User: The target is thioredoxin from an unclassified gammaproteobacterium: MNGKKISLCTVLLVMLSCSQGDIDLHDTRSISSESLKGHWVIVNYWADWCPPCLKEIPELAKFSNLNPDIKVFGFNFDRLEGEELEEQLDRFGHTYPSLLTHPKTIWGIETPQSLPATFFINPNGEVVFASKRPIDATAIEEILSSLQ

The starting nanobody, numbered sequentially rather than by an antibody scheme, is: QVQLQESGGGLVQAGGSLRLSCAASGSTFSLIYVGWYRQAPGKEREFVAGISRYGSAIYADSVKGRFTISRDNAKNTVYLQMNSLKPEDTAVYYCAVLDPNAASFSLQAPDEYGYWGQGTQVTVSS

Predicted starting complex, target first:
Amino acid sequence: MNGKKISLCTVLLVMLSCSQGDIDLHDTRSISSESLKGHWVIVNYWADWCPPCLKEIPELAKFSNLNPDIKVFGFNFDRLEGEELEEQLDRFGHTYPSLLTHPKTIWGIETPQSLPATFFINPNGEVVFASKRPIDATAIEEILSSLQ
Amino acid sequence: QVQLQESGGGLVQAGGSLRLSCAASGSTFSLIYVGWYRQAPGKEREFVAGISRYGSAIYADSVKGRFTISRDNAKNTVYLQMNSLKPEDTAVYYCAVLDPNAASFSLQAPDEYGYWGQGTQVTVSS
């Protein structure tokens, strides 16, 4: 089995990088956590049964569009995938990437006990702040400013 | 108007098992997020486990690995399977449904739950 994974990795890496991504996204892309270094990362937990979460999504989309150097990700609390997740992303205007890989695996984030929850990861890959209250684009800017 | 009824409590020896049920009646309202709480004499009500309509579960540290929450949406019922029971698990167990209009969605705060059952007694003898 290891040889087959090496062969698949070799085929995929011919063009650029030998590293396989440790982060799977909803749209079948994989990225590496190492590629996130040097960037602020924002991870937002949400669910369709959480009305304050749904109000955040357009604000996060606006922030992400205006700040392409900051990496904004959603993470569905129910771990939805495939068509069910895609339908909800479309319905709620979730235009930034959605993580399939669990944030605990990437950053050591424990599952939050309230929603919404938004985690701020600095360019060194460290979780430096968590908001347990609904946020908007202005609040995100203020939080990032205070953390720099 | 949703009415919740717990059942399945009783007396059991330490190490034993019980399965609690929480059935909704009075309307076909969806159980969007259901929490189980317990209250021992002289103590405040504490969170035990919760489950979303999609089956995502969280557990209090004191019950992880011993209790399993599950749901049957067709029957509008949530279950709490309690294994390896300890005398410290003795309490009245309540189910509750998260208030969809809560200003904060703290899943472990009893103030966020809008509908509560009457409770079922669980007694674990040593």

Reply: Every structure and binding effect described here is a computational prediction, not a measurement.

User: Does the nanobody's S56G mutant gain or lose affinity compared with the starting design, our reference?

Reply: It loses a great deal of predicted affinity. In CDR2, Ser56 rests against target Phe77 and Asp78 and hydrogen-bonds to Asp78. Glycine only grazes them, which suggests that the serine hydroxyl is an important anchor.

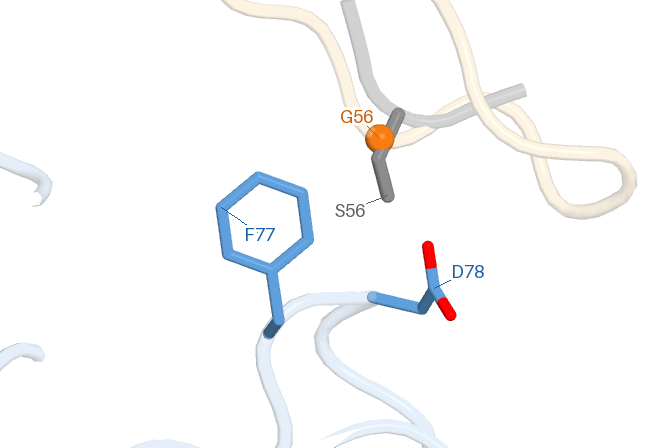
S56G is shown with the old side chain in gray, the new residue in orange, and target Phe77 and Asp78 in blue. Each close-up shows one of several predicted models, with close polar atoms joined by dashes; a bond that most other predictions lack is treated as absent in the text.

User: Should I expect S106A to leave binding intact, or alter it?

Reply: Expect it to stay about intact. Serine and alanine at this CDR3 position both just brush target Gln113 and Ser114, so this hydroxyl seems dispensable. The reference keeps Ser106.

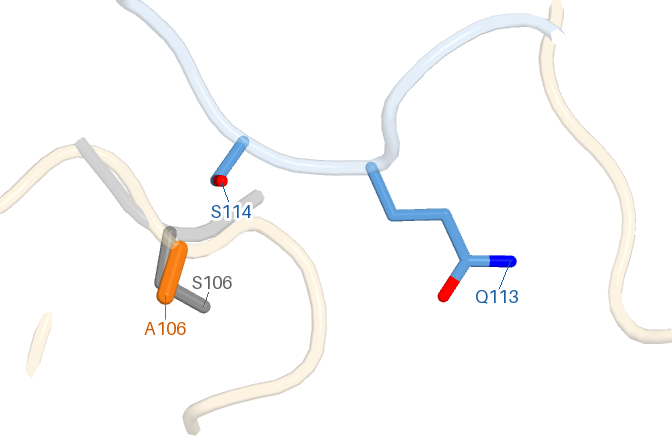
S106A is shown beside target Gln113 and Ser114.

User: Could Y33F, S106P and L107R together boost binding?

Reply: No, they are predicted to reduce it sharply. In the reference, binder Tyr33 lies against target Trp49, while binder Leu107 meets Trp49, Phe77 and Gln113 and hydrogen-bonds to Gln113, backbone to backbone. The mutant cannot be placed reliably, so contacts cannot identify the harmful change.

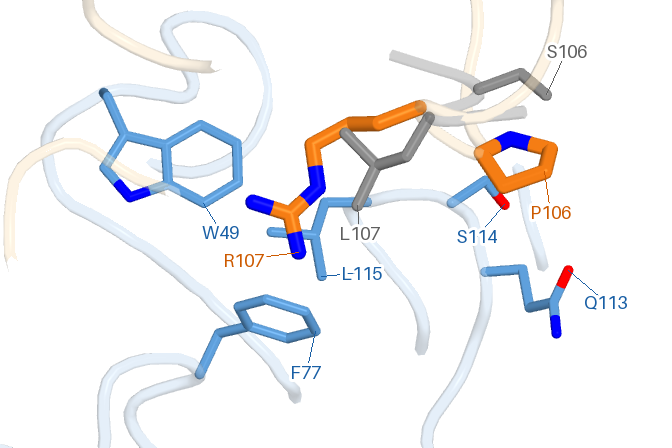
L107R and S106P are laid onto the reference pose near target Trp49, Phe77 and Gln113 to Leu115.

User: Does L107R alone push affinity up or down?

Reply: Down, in the prediction. The binder adopts a different pose, where Arg107 makes no lasting target contact and the backbone bond to Gln113 is gone. A charged side chain probably suits the aromatic surface of target Trp49 and Phe77 poorly.

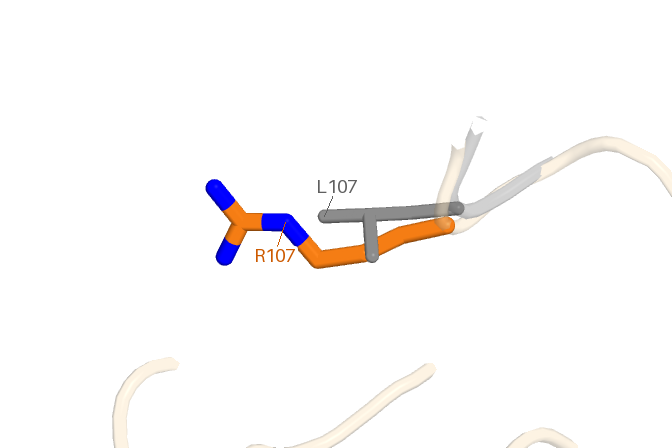
L107R is shown with the old binder laid onto the new pose, with no target residue near enough to draw.

User: Does a mutant with Y33L, S56Y, P100L and S106E gain or lose affinity?

Reply: It is predicted to lose heavily, and no dependable pose emerges. Tyrosine may be too bulky where binder Ser56 bonds to target Asp78. However, binder position 33 also loses its ring beside target Trp49, and Pro100, which skims target Pro51, is replaced along with Ser106, so the cause is unresolved.

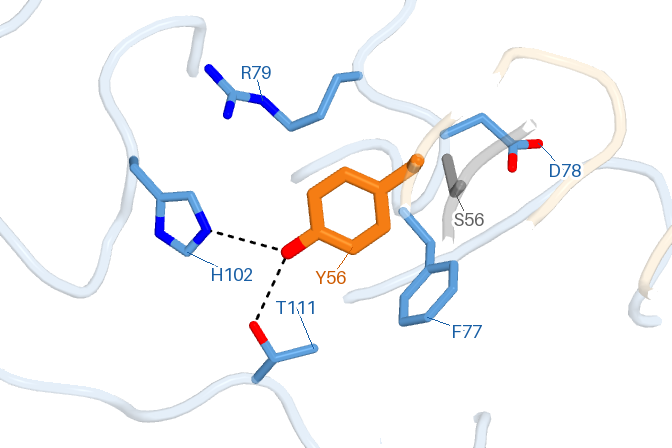
S56Y is shown with target Phe77, Asp78, Arg79, His102 and Thr111.

User: Should I expect Y33H, Y54N and L107V to leave binding intact?

Reply: No, expect it to become much worse. Binder Tyr54 normally lies against target Asp48, Trp49, Asp78 and Leu80 and hydrogen-bonds to Asp48 and Gln88. Asparagine may be too short to span that patch, but every change here shrinks a neighbor of Trp49, and there is no trustworthy pose to inspect.

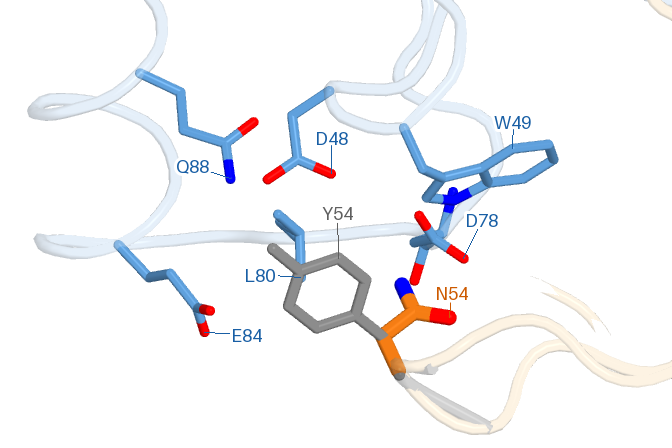
Y54N is laid onto the reference pose among target Asp48, Trp49, Asp78, Leu80, Glu84 and Gln88.

User: Could S56P, F105I, S106G and L107I strengthen binding?

Reply: No, they are predicted to weaken it. Binder Pro56 still meets target Asp78 but loses the hydrogen bond and the Phe77 contact. Binder Ile105 keeps its backbone bond to target Leu115 but lacks phenylalanine's packing against Pro51 and Leu115. These losses may outweigh what happens nearby, where binder Ile107 reaches target Ser114 and Leu115 and binder Gln108 gains a backbone bond to Gln113.

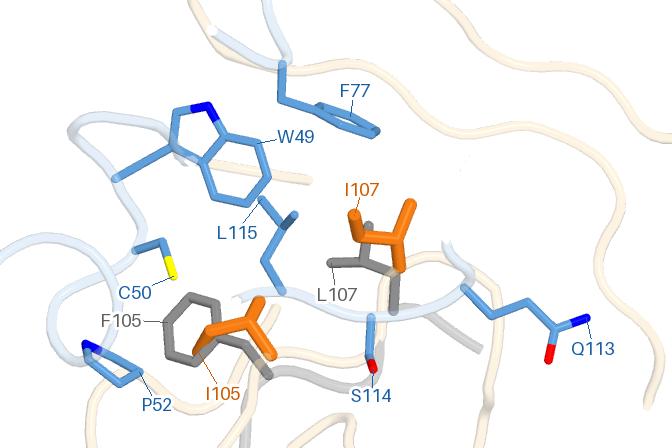
F105I and L107I are shown with target Trp49, Cys50, Pro52, Phe77 and Gln113 to Leu115.

User: In your opinion, do S52G, Y54M and S106G push affinity up or down?

Reply: Far down, by the prediction, which finds no convincing pose. Binder Ser52 normally touches target Trp49 and hydrogen-bonds to Asp78. Glycine cannot supply that side-chain bond, nor can methionine replace the polar contacts of binder Tyr54, so CDR2 plausibly loses its grip.

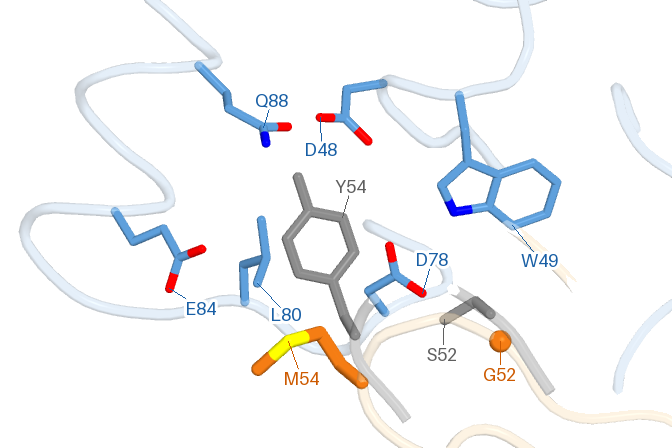
Y54M and S52G are shown with target Asp48, Trp49, Asp78, Leu80, Glu84 and Gln88.

User: Does Y33F alone gain or lose affinity against the reference, still the starting design?

Reply: It gains predicted affinity and becomes the reference. In CDR1, Phe33 sits against target Trp49 as tyrosine does, and binder Arg53 now meets Trp49 too. Removing the hydroxyl may let the binder settle better around the tryptophan.

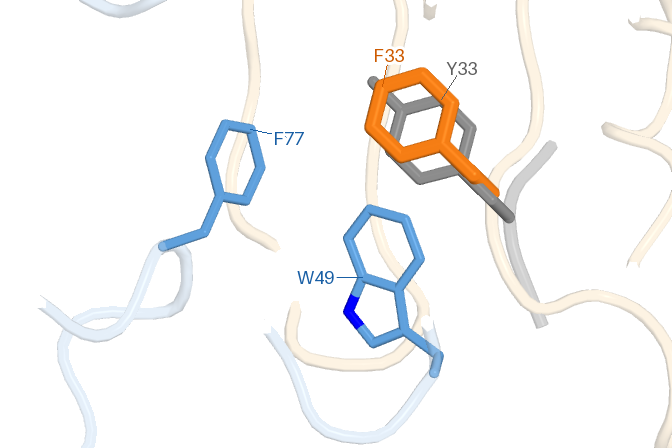
Y33F is shown beside target Trp49 and Phe77.

User: Should I expect S56E, S106D and L107F to preserve binding, or alter it?

Reply: Expect them to alter it for the worse. Binder Glu56 trades the Asp78 hydrogen bond for bonds to target His102 and Thr111, perhaps repelled by the aspartate. Binder Asp106 stays peripheral, and Phe107 adds contact with target Ser114 and Leu115. Meanwhile, binder Phe33, Ser52 and Arg53 all lose their packing against Trp49, which may cost more than the new contacts provide.

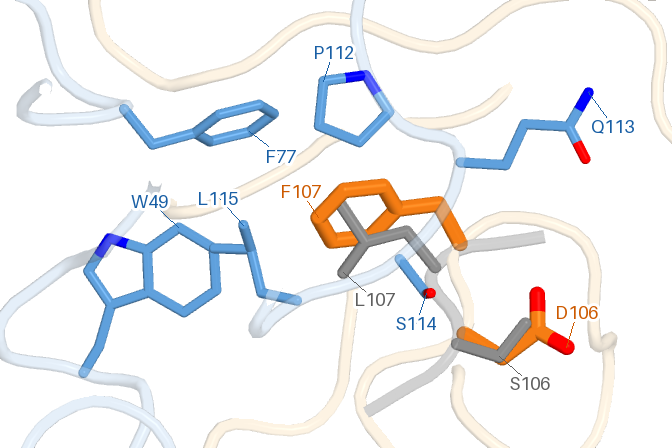
L107F and S106D are shown with target Trp49, Phe77 and Pro112 to Leu115.

User: Could S52K, S56G and L107F boost binding?

Reply: No, predicted binding falls steeply, and the mutant has no reliable placement. It removes the binder serines that hydrogen-bond to target Asp78, a plausible cause given how S56G fares alone.

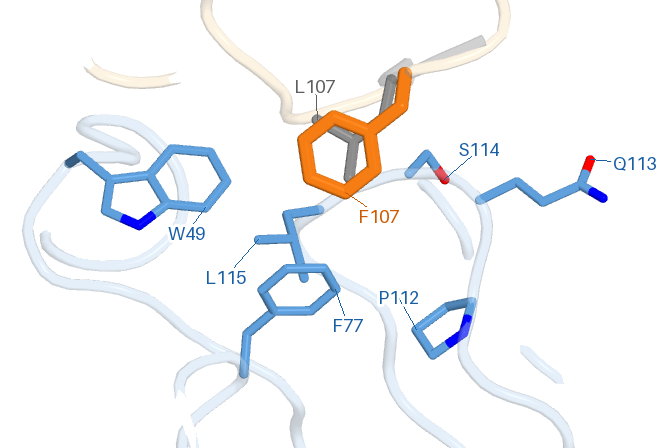
L107F is laid onto the reference pose near target Trp49, Phe77 and Pro112 to Leu115.

User: Do I32G, L98Q, A103G and L107F push affinity up or down?

Reply: Up, as modelled, and all four join Phe33 in the reference. Where binder Leu98 only grazes target Trp49, Gln98 hydrogen-bonds to its backbone. Binder Phe107 keeps leucine's contacts and extends to target Ser114 and Leu115. Binder Gly32 gives up most of isoleucine's contact with Trp49, and Gly103 comes lightly against target Pro52 and Pro134.

Elsewhere, binder Tyr54 regains its bond to target Gln88, while Phe105 loses packing against target Trp49, Cys50 and Pro51. The new bonds and broader ring may explain the gain, but no single change can take the credit.

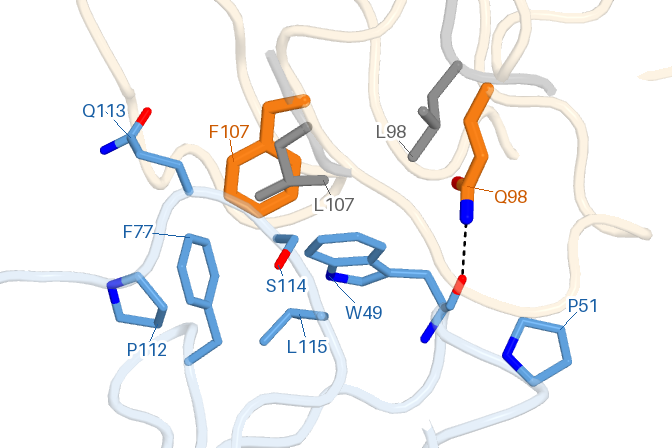
L107F and L98Q are shown with target Trp49, Pro51, Phe77 and Pro112 to Leu115.

User: Does a mutant with G32I, F107Y and Q108G gain or lose affinity?

Reply: It suffers a large predicted loss. Binder Ile32 recovers contact with target Trp49, but Tyr107 loses packing against Trp49, Ser114 and Leu115 while bonding to the backbone of target Pro112. Binder Gly108 also forfeits glutamine's hydrogen bond to target Gln113. Either loss could matter.

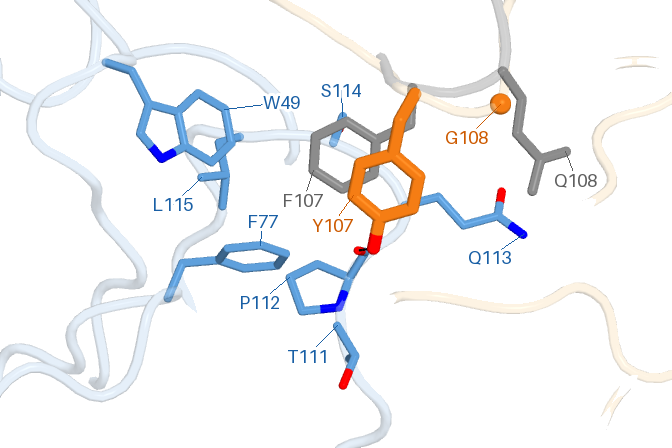
F107Y and Q108G are shown with target Trp49, Phe77 and Thr111 to Leu115.

User: Should I expect F107V to leave binding intact?

Reply: Yes, predicted binding is about the same, though the pose shifts. Binder Val107 retains only the Trp49 contact, binder Arg53 and Tyr54 leave that tryptophan, and Phe105 loses its backbone bond to target Leu115. In apparent compensation, binder Ile58, Tyr59 and Asp61 engage target Gln113. The reference keeps Phe107.

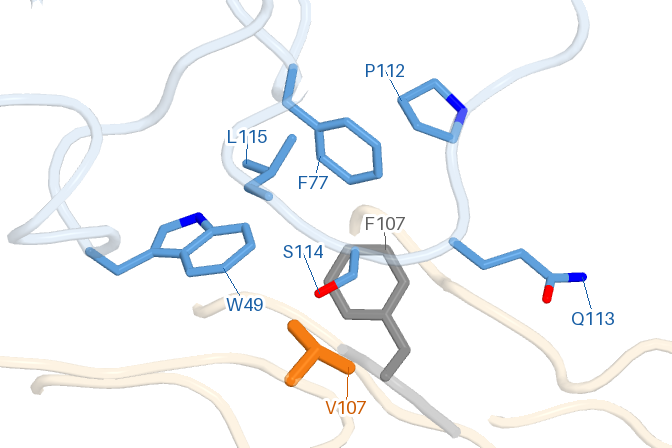
F107V is shown with target Trp49, Phe77 and Pro112 to Leu115.

User: Could P100V, A102M and G103Y boost binding?

Reply: Yes, they are predicted to boost it, and this mutant becomes the reference. Like the residues they replace, binder Val100 and Met102 only skim target Pro51 and Pro52, respectively. Binder Tyr103 brushes target Pro52, Pro134 and now Pro116. Such light contacts explain little, though binder Phe105 returns to Trp49, so the loop may sit more favorably.

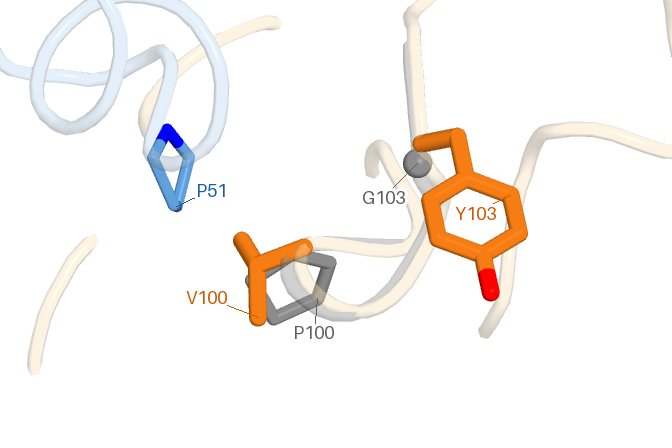
G103Y and P100V are shown with target Pro51.

User: Does S52D push affinity up or down?

Reply: Far down, in the prediction, with no credible pose. Binder Ser52 hydrogen-bonds to target Asp78, and aspartate would probably replace that bond with repulsion between negative charges.

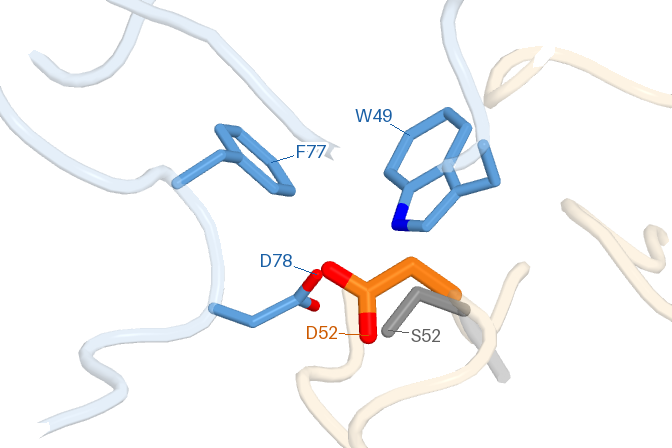
S52D is laid onto the reference pose beside target Trp49, Phe77 and Asp78.

User: Which design is best overall?

Reply: The one carrying I32G, Y33F, L98Q, P100V, A102M, G103Y and L107F. Its predicted binding is far better than the starting design's, and its interface is modelled with confidence.

Its sequence is: QVQLQESGGGLVQAGGSLRLSCAASGSTFSLGFVGWYRQAPGKEREFVAGISRYGSAIYADSVKGRFTISRDNAKNTVYLQMNSLKPEDTAVYYCAVQDVNMYSFSFQAPDEYGYWGQGTQVTVSS

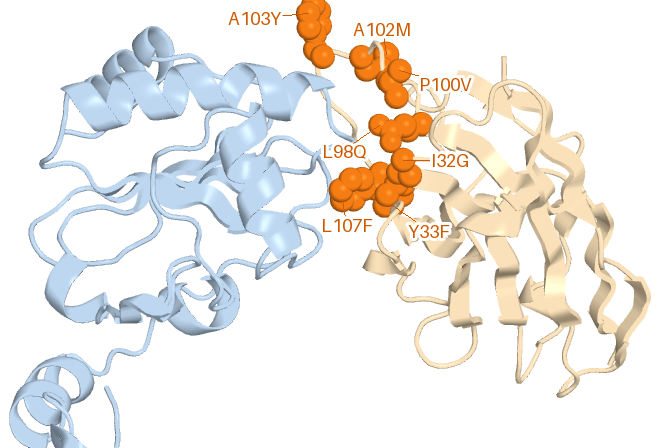
The final complex shows the target in pale blue and the binder in pale orange, with side chains that differ from the start as orange spheres.

User: What does this target want from a binder?

Reply: The predictions favor surrounding target Trp49 with nonpolar surface, here binder Phe33, Phe105 and Phe107, while Gln98 bonds to its backbone. Phenylalanine beats tyrosine at 33. Position 107 seems to need hydrophobic character more than a ring, since valine does about as well.

Facing target Asp48 and Asp78, they favor hydrogen-bond donors in CDR2: small serines at 52 and 56, Tyr54, and Arg53, which forms a salt bridge to Asp48 in the best design. Nearby, binder Ile58 covers target Phe77. In CDR3, the backbones of 105 and 107 pair with target Leu115 and Gln113, and Gln108 also bonds to Gln113. Position 106 tolerates alanine, and Val100, Met102 and Tyr103 help as a group.

The predictions argue against aspartate at 52, glycine at 56 and arginine at 107, and against combinations that pull the binder off Trp49 or sacrifice its hydrogen bonds to Asp78.